Nanobody variants against a SchA/CurD-like domain

The surface covered by this nanobody was a largely hydrophobic patch of helix and strand, edged by polar and charged residues, on a SchA/CurD-like domain-containing protein from Actinomycetes. All structures and outcomes here are model predictions, and none was checked at the bench.

Target sequence: MGNLQRLAIMFRIKPGTEDKVKDLLANYSAPEYVAADGTRMVSTSVFMKGQTVVRMIEIDGNVPALMAHLSQDPNIQHVELELDKYVVEEDRRDASTPEGAREFFFRMGMEHVTTRRAPAGATA

Starting nanobody: QLQLVESGGGLVQAGGSMRLSCAASGSTRSRVMGWHRQAPGKQRELVAAIFLEWIYYDDSVKGRFTISRDNTKNTVYLQMNSLKVEDTAVYYCARFGFLLGRGNYWGQGTQVTVSS

Computed backbone of the complex, before any changes:
Amino acid sequence: MGNLQRLAIMFRIKPGTEDKVKDLLANYSAPEYVAADGTRMVSTSVFMKGQTVVRMIEIDGNVPALMAHLSQDPNIQHVELELDKYVVEEDRRDASTPEGAREFFFRMGMEHVTTRRAPAGATA
Amino acid sequence: QLQLVESGGGLVQAGGSMRLSCAASGSTRSRVMGWHRQAPGKQRELVAAIFLEWIYYDDSVKGRFTISRDNTKNTVYLQMNSLKVEDTAVYYCARFGFLLGRGNYWGQGTQVTVSS
């Protein structure tokens, strides 16, 4: 369980949908943050610049277990169904072919380079 | 529409081995692929999952089961060794679309029966 992992993804949205996407991602109903095996989503942050959206997720535990868990959460399913309306077509369909799968991986998944944390209990 | 087809199930004696296959009609490479099982009277439980470089196993199968994938065949495997009667269940392949907006897909399931 004390196995912190970090994932980031990047995707693009259709022109003119920025405010709708901000509303959606800022205001969706909270999912269950803890999977059956005890894996927990510690935090998630969303950043936007123009039509580019980046989401970062910090996970304590097993990445595939959390992703399977969250993908089955009704609140997440609703958000992803609504979000799909605004994501540009090429960022939605890249996994259907070998070429698309490779392009999708490089466009959506972001390499984790480093994390630095201030020491716990540092004096304020 | 993505389709998932499981194969390889059947009857096996305790201590034996069996390999399940999950053939997908599209790429599995950038998605969470998982095997779940449901025994009679129990809830469906996640047995193993694979996403990119990450692999998860439930404690009840760790060391006995191995999940793998063949990207050229869009197929995910579950190698099950040292099978126990308690492993008897219907095994389901699944693809989960979290973060990527493509919904979740489940196969129809394949029965694994482990006799003593």

Numbering runs sequentially along each chain, without an antibody scheme. In the starting model, CDR2 residues F51, W54 and Y56 gathered around target P64, while CDR3 laid F96 and F98 along a target helix and reached the strands with L99. Each round edited the parent, meaning the best design so far.

1. S27D, I50L and F96M together left predicted binding about unchanged, and the parent stayed. Methionine kept the ring's packing on target A68 and Q72 but lost S71, while binder positions 27 and 50 only grazed the target before and after. A flexible hydrophobic side chain could apparently do much of the ring's job.

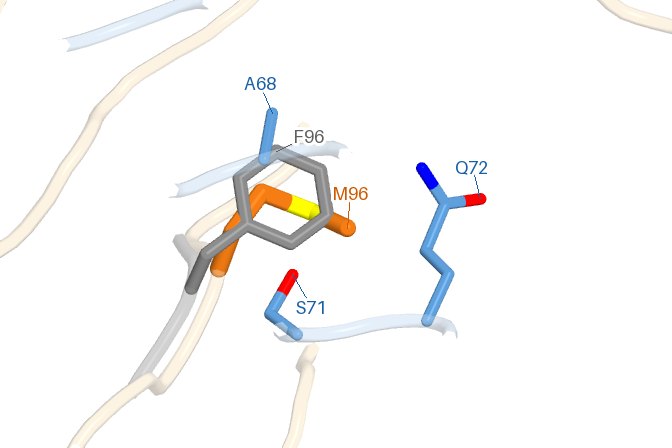
F96M beside target A68, S71 and Q72, with the old side chain gray, the new one orange and target residues blue. In every panel, a dashed line is a polar contact in that particular model; the text counts only contacts that most of the models share.

2. R102Y ranked level with the parent and was not kept. This CDR3 arginine had only brushed the target loop from R92 to D94, whereas tyrosine rested against target R93, D94 and F104. The extra packing brought no evident benefit.

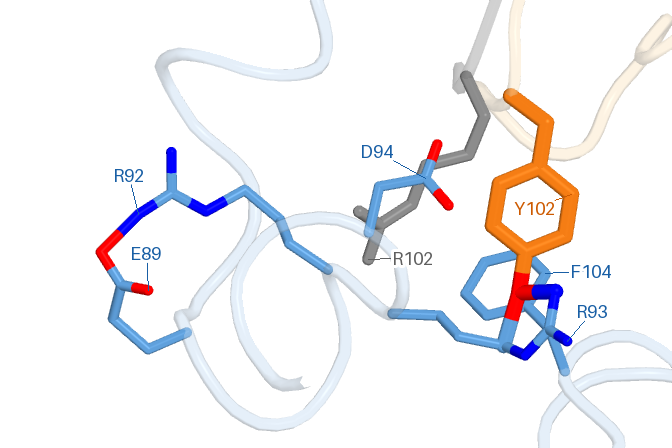
R102Y with target R92, R93, D94 and F104.

3. Y56R with L100V scored far below the parent. Binder Y56 had covered target D37, N62, P64 and A65, and L100 had lightly met target E80, F104 and M108. The variant could not be placed reliably. Losing the flat aromatic face or shortening the leucine could each have been responsible.

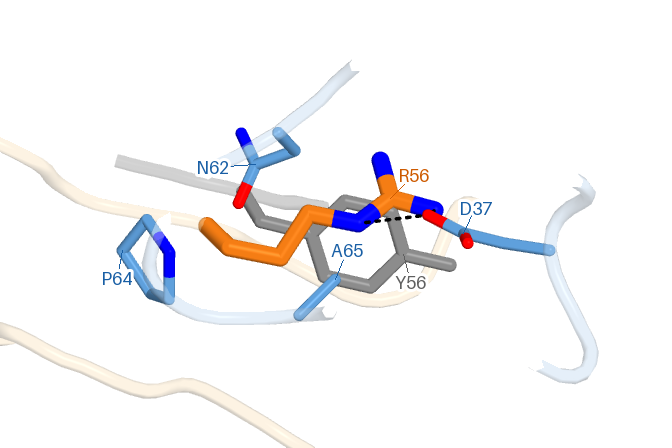
Y56R with target D37, N62, P64 and A65.

4. A49I was strongly disfavored by the calculation. The methyl group of this CDR2 alanine had sat against target P64, and with isoleucine no dependable binding mode emerged. A larger, branched side chain probably crowded the close fit around the proline.

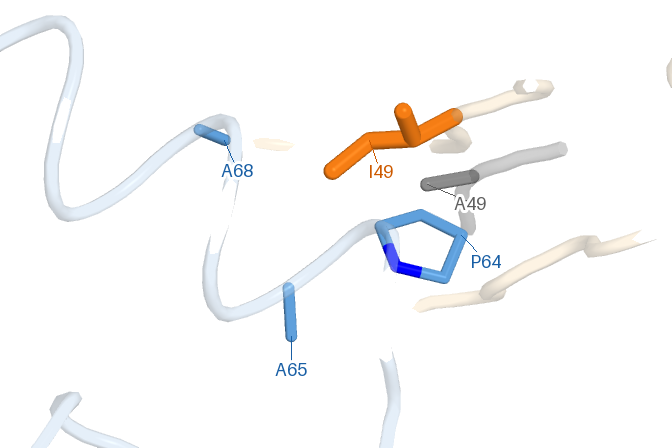
A49I near target P64, A65 and A68.

5. V32P, L52F and L100W greatly reduced predicted binding. Binder V32 had packed against target P64 and M67, L52 had leaned on target F105, and L100 had made only glancing contact. The new arrangement was uncertain. Proline restricts the backbone and both aromatics add bulk, but these effects could not be separated.

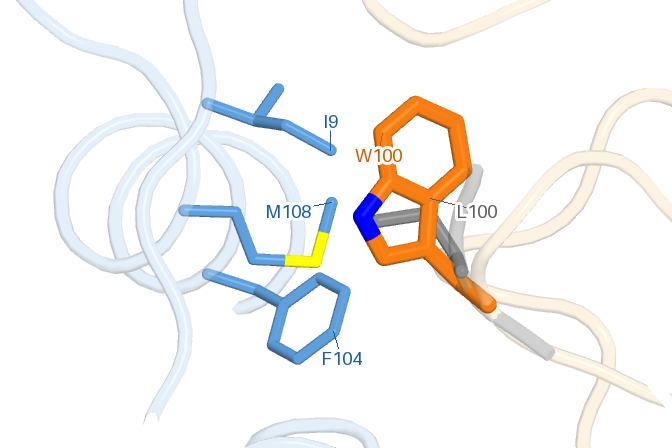
L100W with target I9, F104 and M108.

6. L100G ranked far lower than the parent. No trustworthy pose remained, and the leucine's faint contacts with target E80, F104 and M108 did not explain so large a drop. Its side chain may have helped shape CDR3, which glycine would leave more flexible.

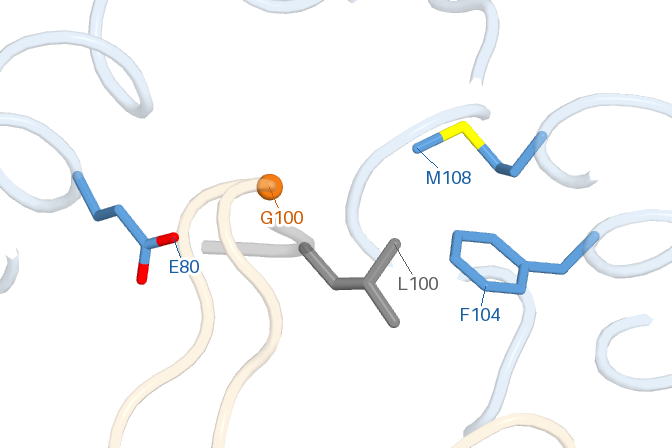
L100G, with the variant laid onto the earlier design's pose, near target E80, F104 and M108.

7. A49V also scored far below the parent, which was still the starting design. Alanine's contact with target P64 gave way to an unresolved interface. Valine is smaller than isoleucine but likewise branches next to the backbone, suggesting very little spare room here.

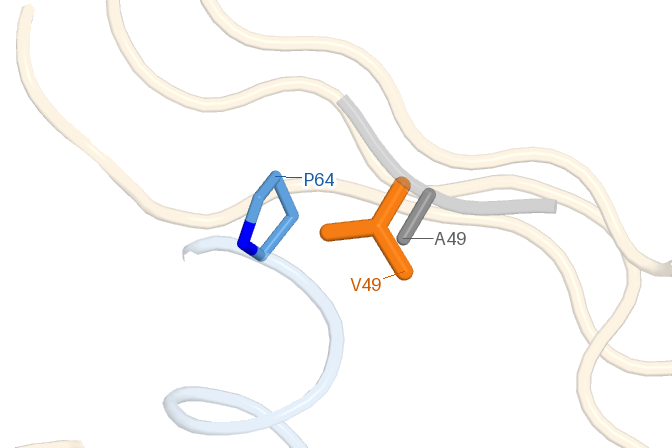
A49V beside target P64.

8. S30G, R31Y and L99F improved predicted binding, and all were carried forward. F99 retained leucine's packing on target I9 and I57 and its backbone hydrogen bond to E80, and added target R55. In CDR1, G30 came within grazing distance of the target, and position 31 still only brushed target F104. Elsewhere, binder L52 gained target F106, binder L100 gained target L83 and V87, and binder F98 lost target I57. A broader ring plausibly suited the strand surface, though no edit was isolated.

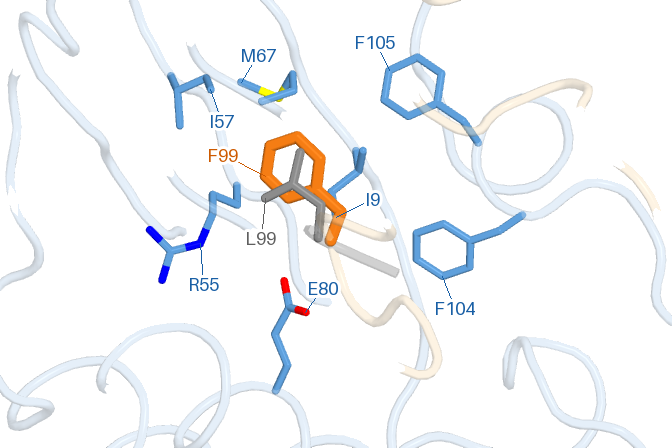
L99F with target I9, R55, I57 and E80.

9. R29H plus F96R ranked far lower than the new parent. Binder R29 had lain against target E103 and F106, and F96 against target A68 and Q72. The variant had no reliable placement. A charge on the helix face may have been costly, as may histidine's shorter reach from CDR1.

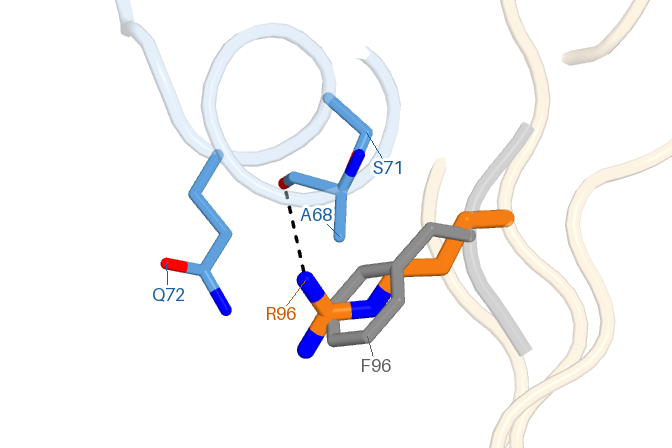
F96R with target A68, S71 and Q72.

10. The calculation heavily disfavored A49V with F96S. In this parent, A49 only skimmed target P64 while F96 covered target A68 and Q72, and the variant's contacts could not be assigned. Serine offers little packing surface, but A49V had already caused a large drop alone, so serine's share was unknown.

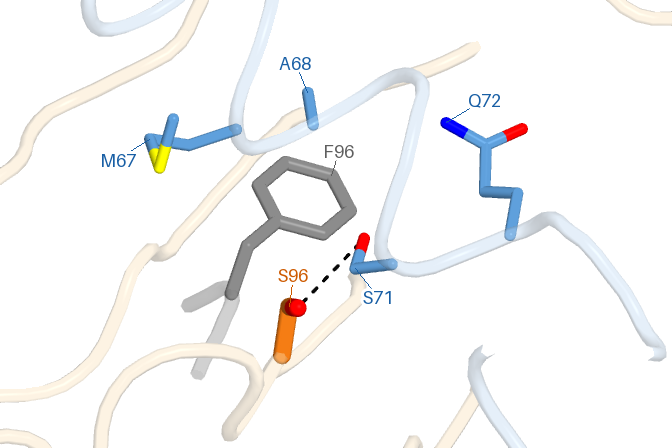
F96S with target M67, A68, S71 and Q72.

11. With L100Y and N104D, predicted binding was sharply reduced. Binder L100 had packed against target F11, L83, V87 and F104, with a backbone hydrogen bond to E80. Tyrosine kept only F104 and picked up target I9. Binder D104 still hydrogen-bonded to target S71, whose backbone the asparagine had engaged, and binder G97 gained a backbone bond to that serine. Poor fit of the larger, more polar tyrosine was one plausible cause, and aspartate's charge another.

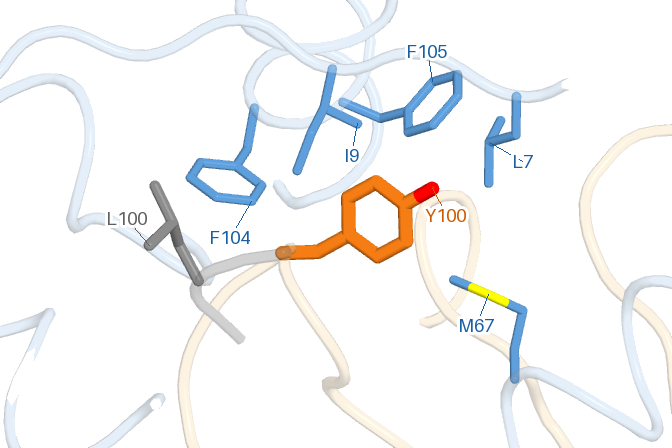
L100Y, with the old binder laid onto the new pose, near target I9, F104 and F105.

12. F96L, F98Y and N104A scored far below the parent. Binder F98 had nestled among target M67, L70, S71 and I76, with F96 on target A68 and Q72 and binder N104 bonded to the S71 backbone. No convincing complex resulted. The edits removed a ring, added a hydroxyl at a mostly nonpolar site and deleted a hydrogen-bonding amide, any of which could have mattered.

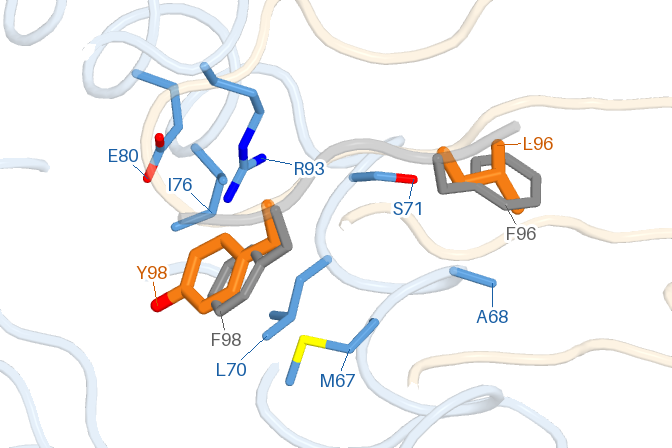
F98Y and F96L with target M67, A68, L70, S71 and I76.

13. F99L with N104G was strongly disfavored. Binder F99 had covered target I9, R55 and I57, and N104 had held target S71, but the variant's position was unclear. Leucine at 99 had supported an interface in the starting design, which cast suspicion on N104G, although the backgrounds differed.

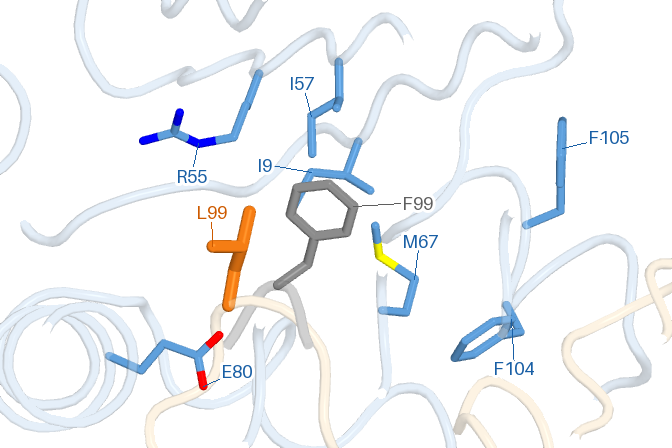
F99L with target I9, R55, I57 and E80.

14. R102K left predicted binding essentially unchanged, so the parent was retained. In this parent, arginine formed a salt bridge with target D84 but also sat near the like charge of target R92. Lysine had neither interaction and merely brushed target R93. The lost attraction and relieved repulsion may have cancelled.

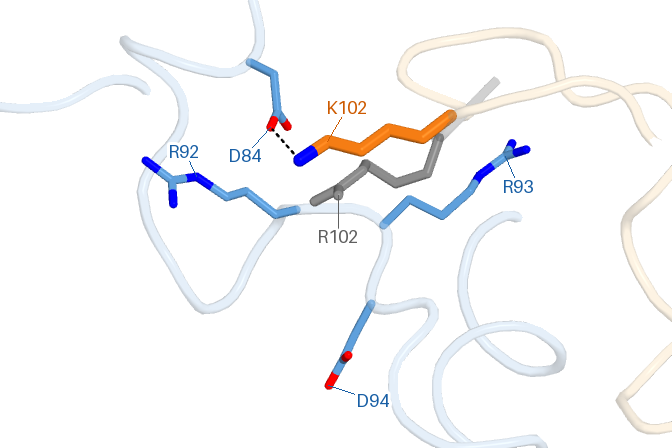
R102K with target D84, R92, R93 and D94.

15. R102G ranked higher and became the parent. A backbone hydrogen bond to target D84 replaced the salt bridge, and the charge near target R92 disappeared. Binder W54 gained packing on target Q5, F99 on target L7, and F98 a backbone bond to target S71. Binder Y56 lost target P64, and L100 lost target L83 and V87. Since tyrosine and lysine had both been neutral, glycine's small size or backbone freedom probably let the loop settle differently.

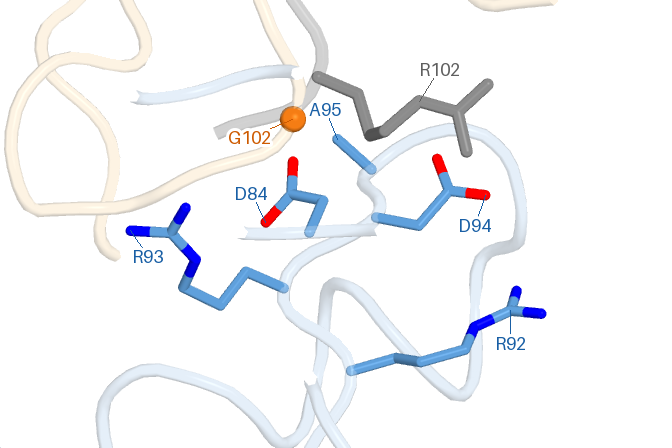
R102G with target D84, R92, R93 and D94.

16. Y31R and Y105F scored above the parent and were both kept. The restored arginine preserved tyrosine's hydrogen bond to the target R93 backbone and traded packing on target A101 for a salt bridge with E103. Binder position 105 had no persistent target contact either way. Hydrogen bonds also appeared from framework H36 to target Q72, and from the binder I55 and G97 backbones to target N62 and S71, while F99 lost target M56. Charge pairing was a plausible explanation, but an indirect effect of Y105F remained possible.

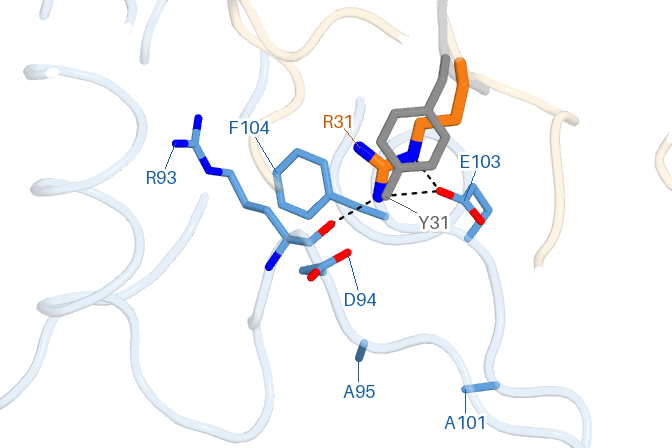
Y31R with target R93, A101 and E103.

The round 16 design was the best overall, ranking far higher than the start, with a confidently predicted interface. It carried S30G, L99F, R102G and Y105F, with position 31 back at arginine.

Final nanobody: QLQLVESGGGLVQAGGSMRLSCAASGSTRGRVMGWHRQAPGKQRELVAAIFLEWIYYDDSVKGRFTISRDNTKNTVYLQMNSLKVEDTAVYYCARFGFFLGGGNFWGQGTQVTVSS

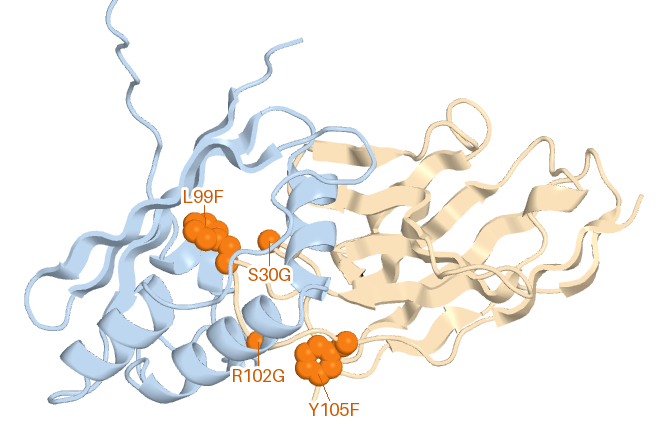
The whole final complex, with the target pale blue, the binder pale orange and side chains that differ from the start as orange spheres.

Against this target, the predictions favored a hydrophobic CDR3, with F96 and F98 on the helical surface, F99 on the strands and leucine at 100. Methionine appeared tolerable at 96. A second cluster, binder V32, F51, W54 and Y56, covered the region around target P64 with a small alanine at 49, while binder L52 met target F105 and F106. At the polar edge, the favored design paired binder R31 with target E103, brought the G102 backbone to target D84 and kept N104 on target S71.

The clearest things to avoid, according to the calculation, were valine or isoleucine at binder position 49 and glycine at 100. Other replacements at 100, arginine at 56, polar residues at 96 or 98 and loss of N104 were disfavored only in combinations, so those warnings are less certain.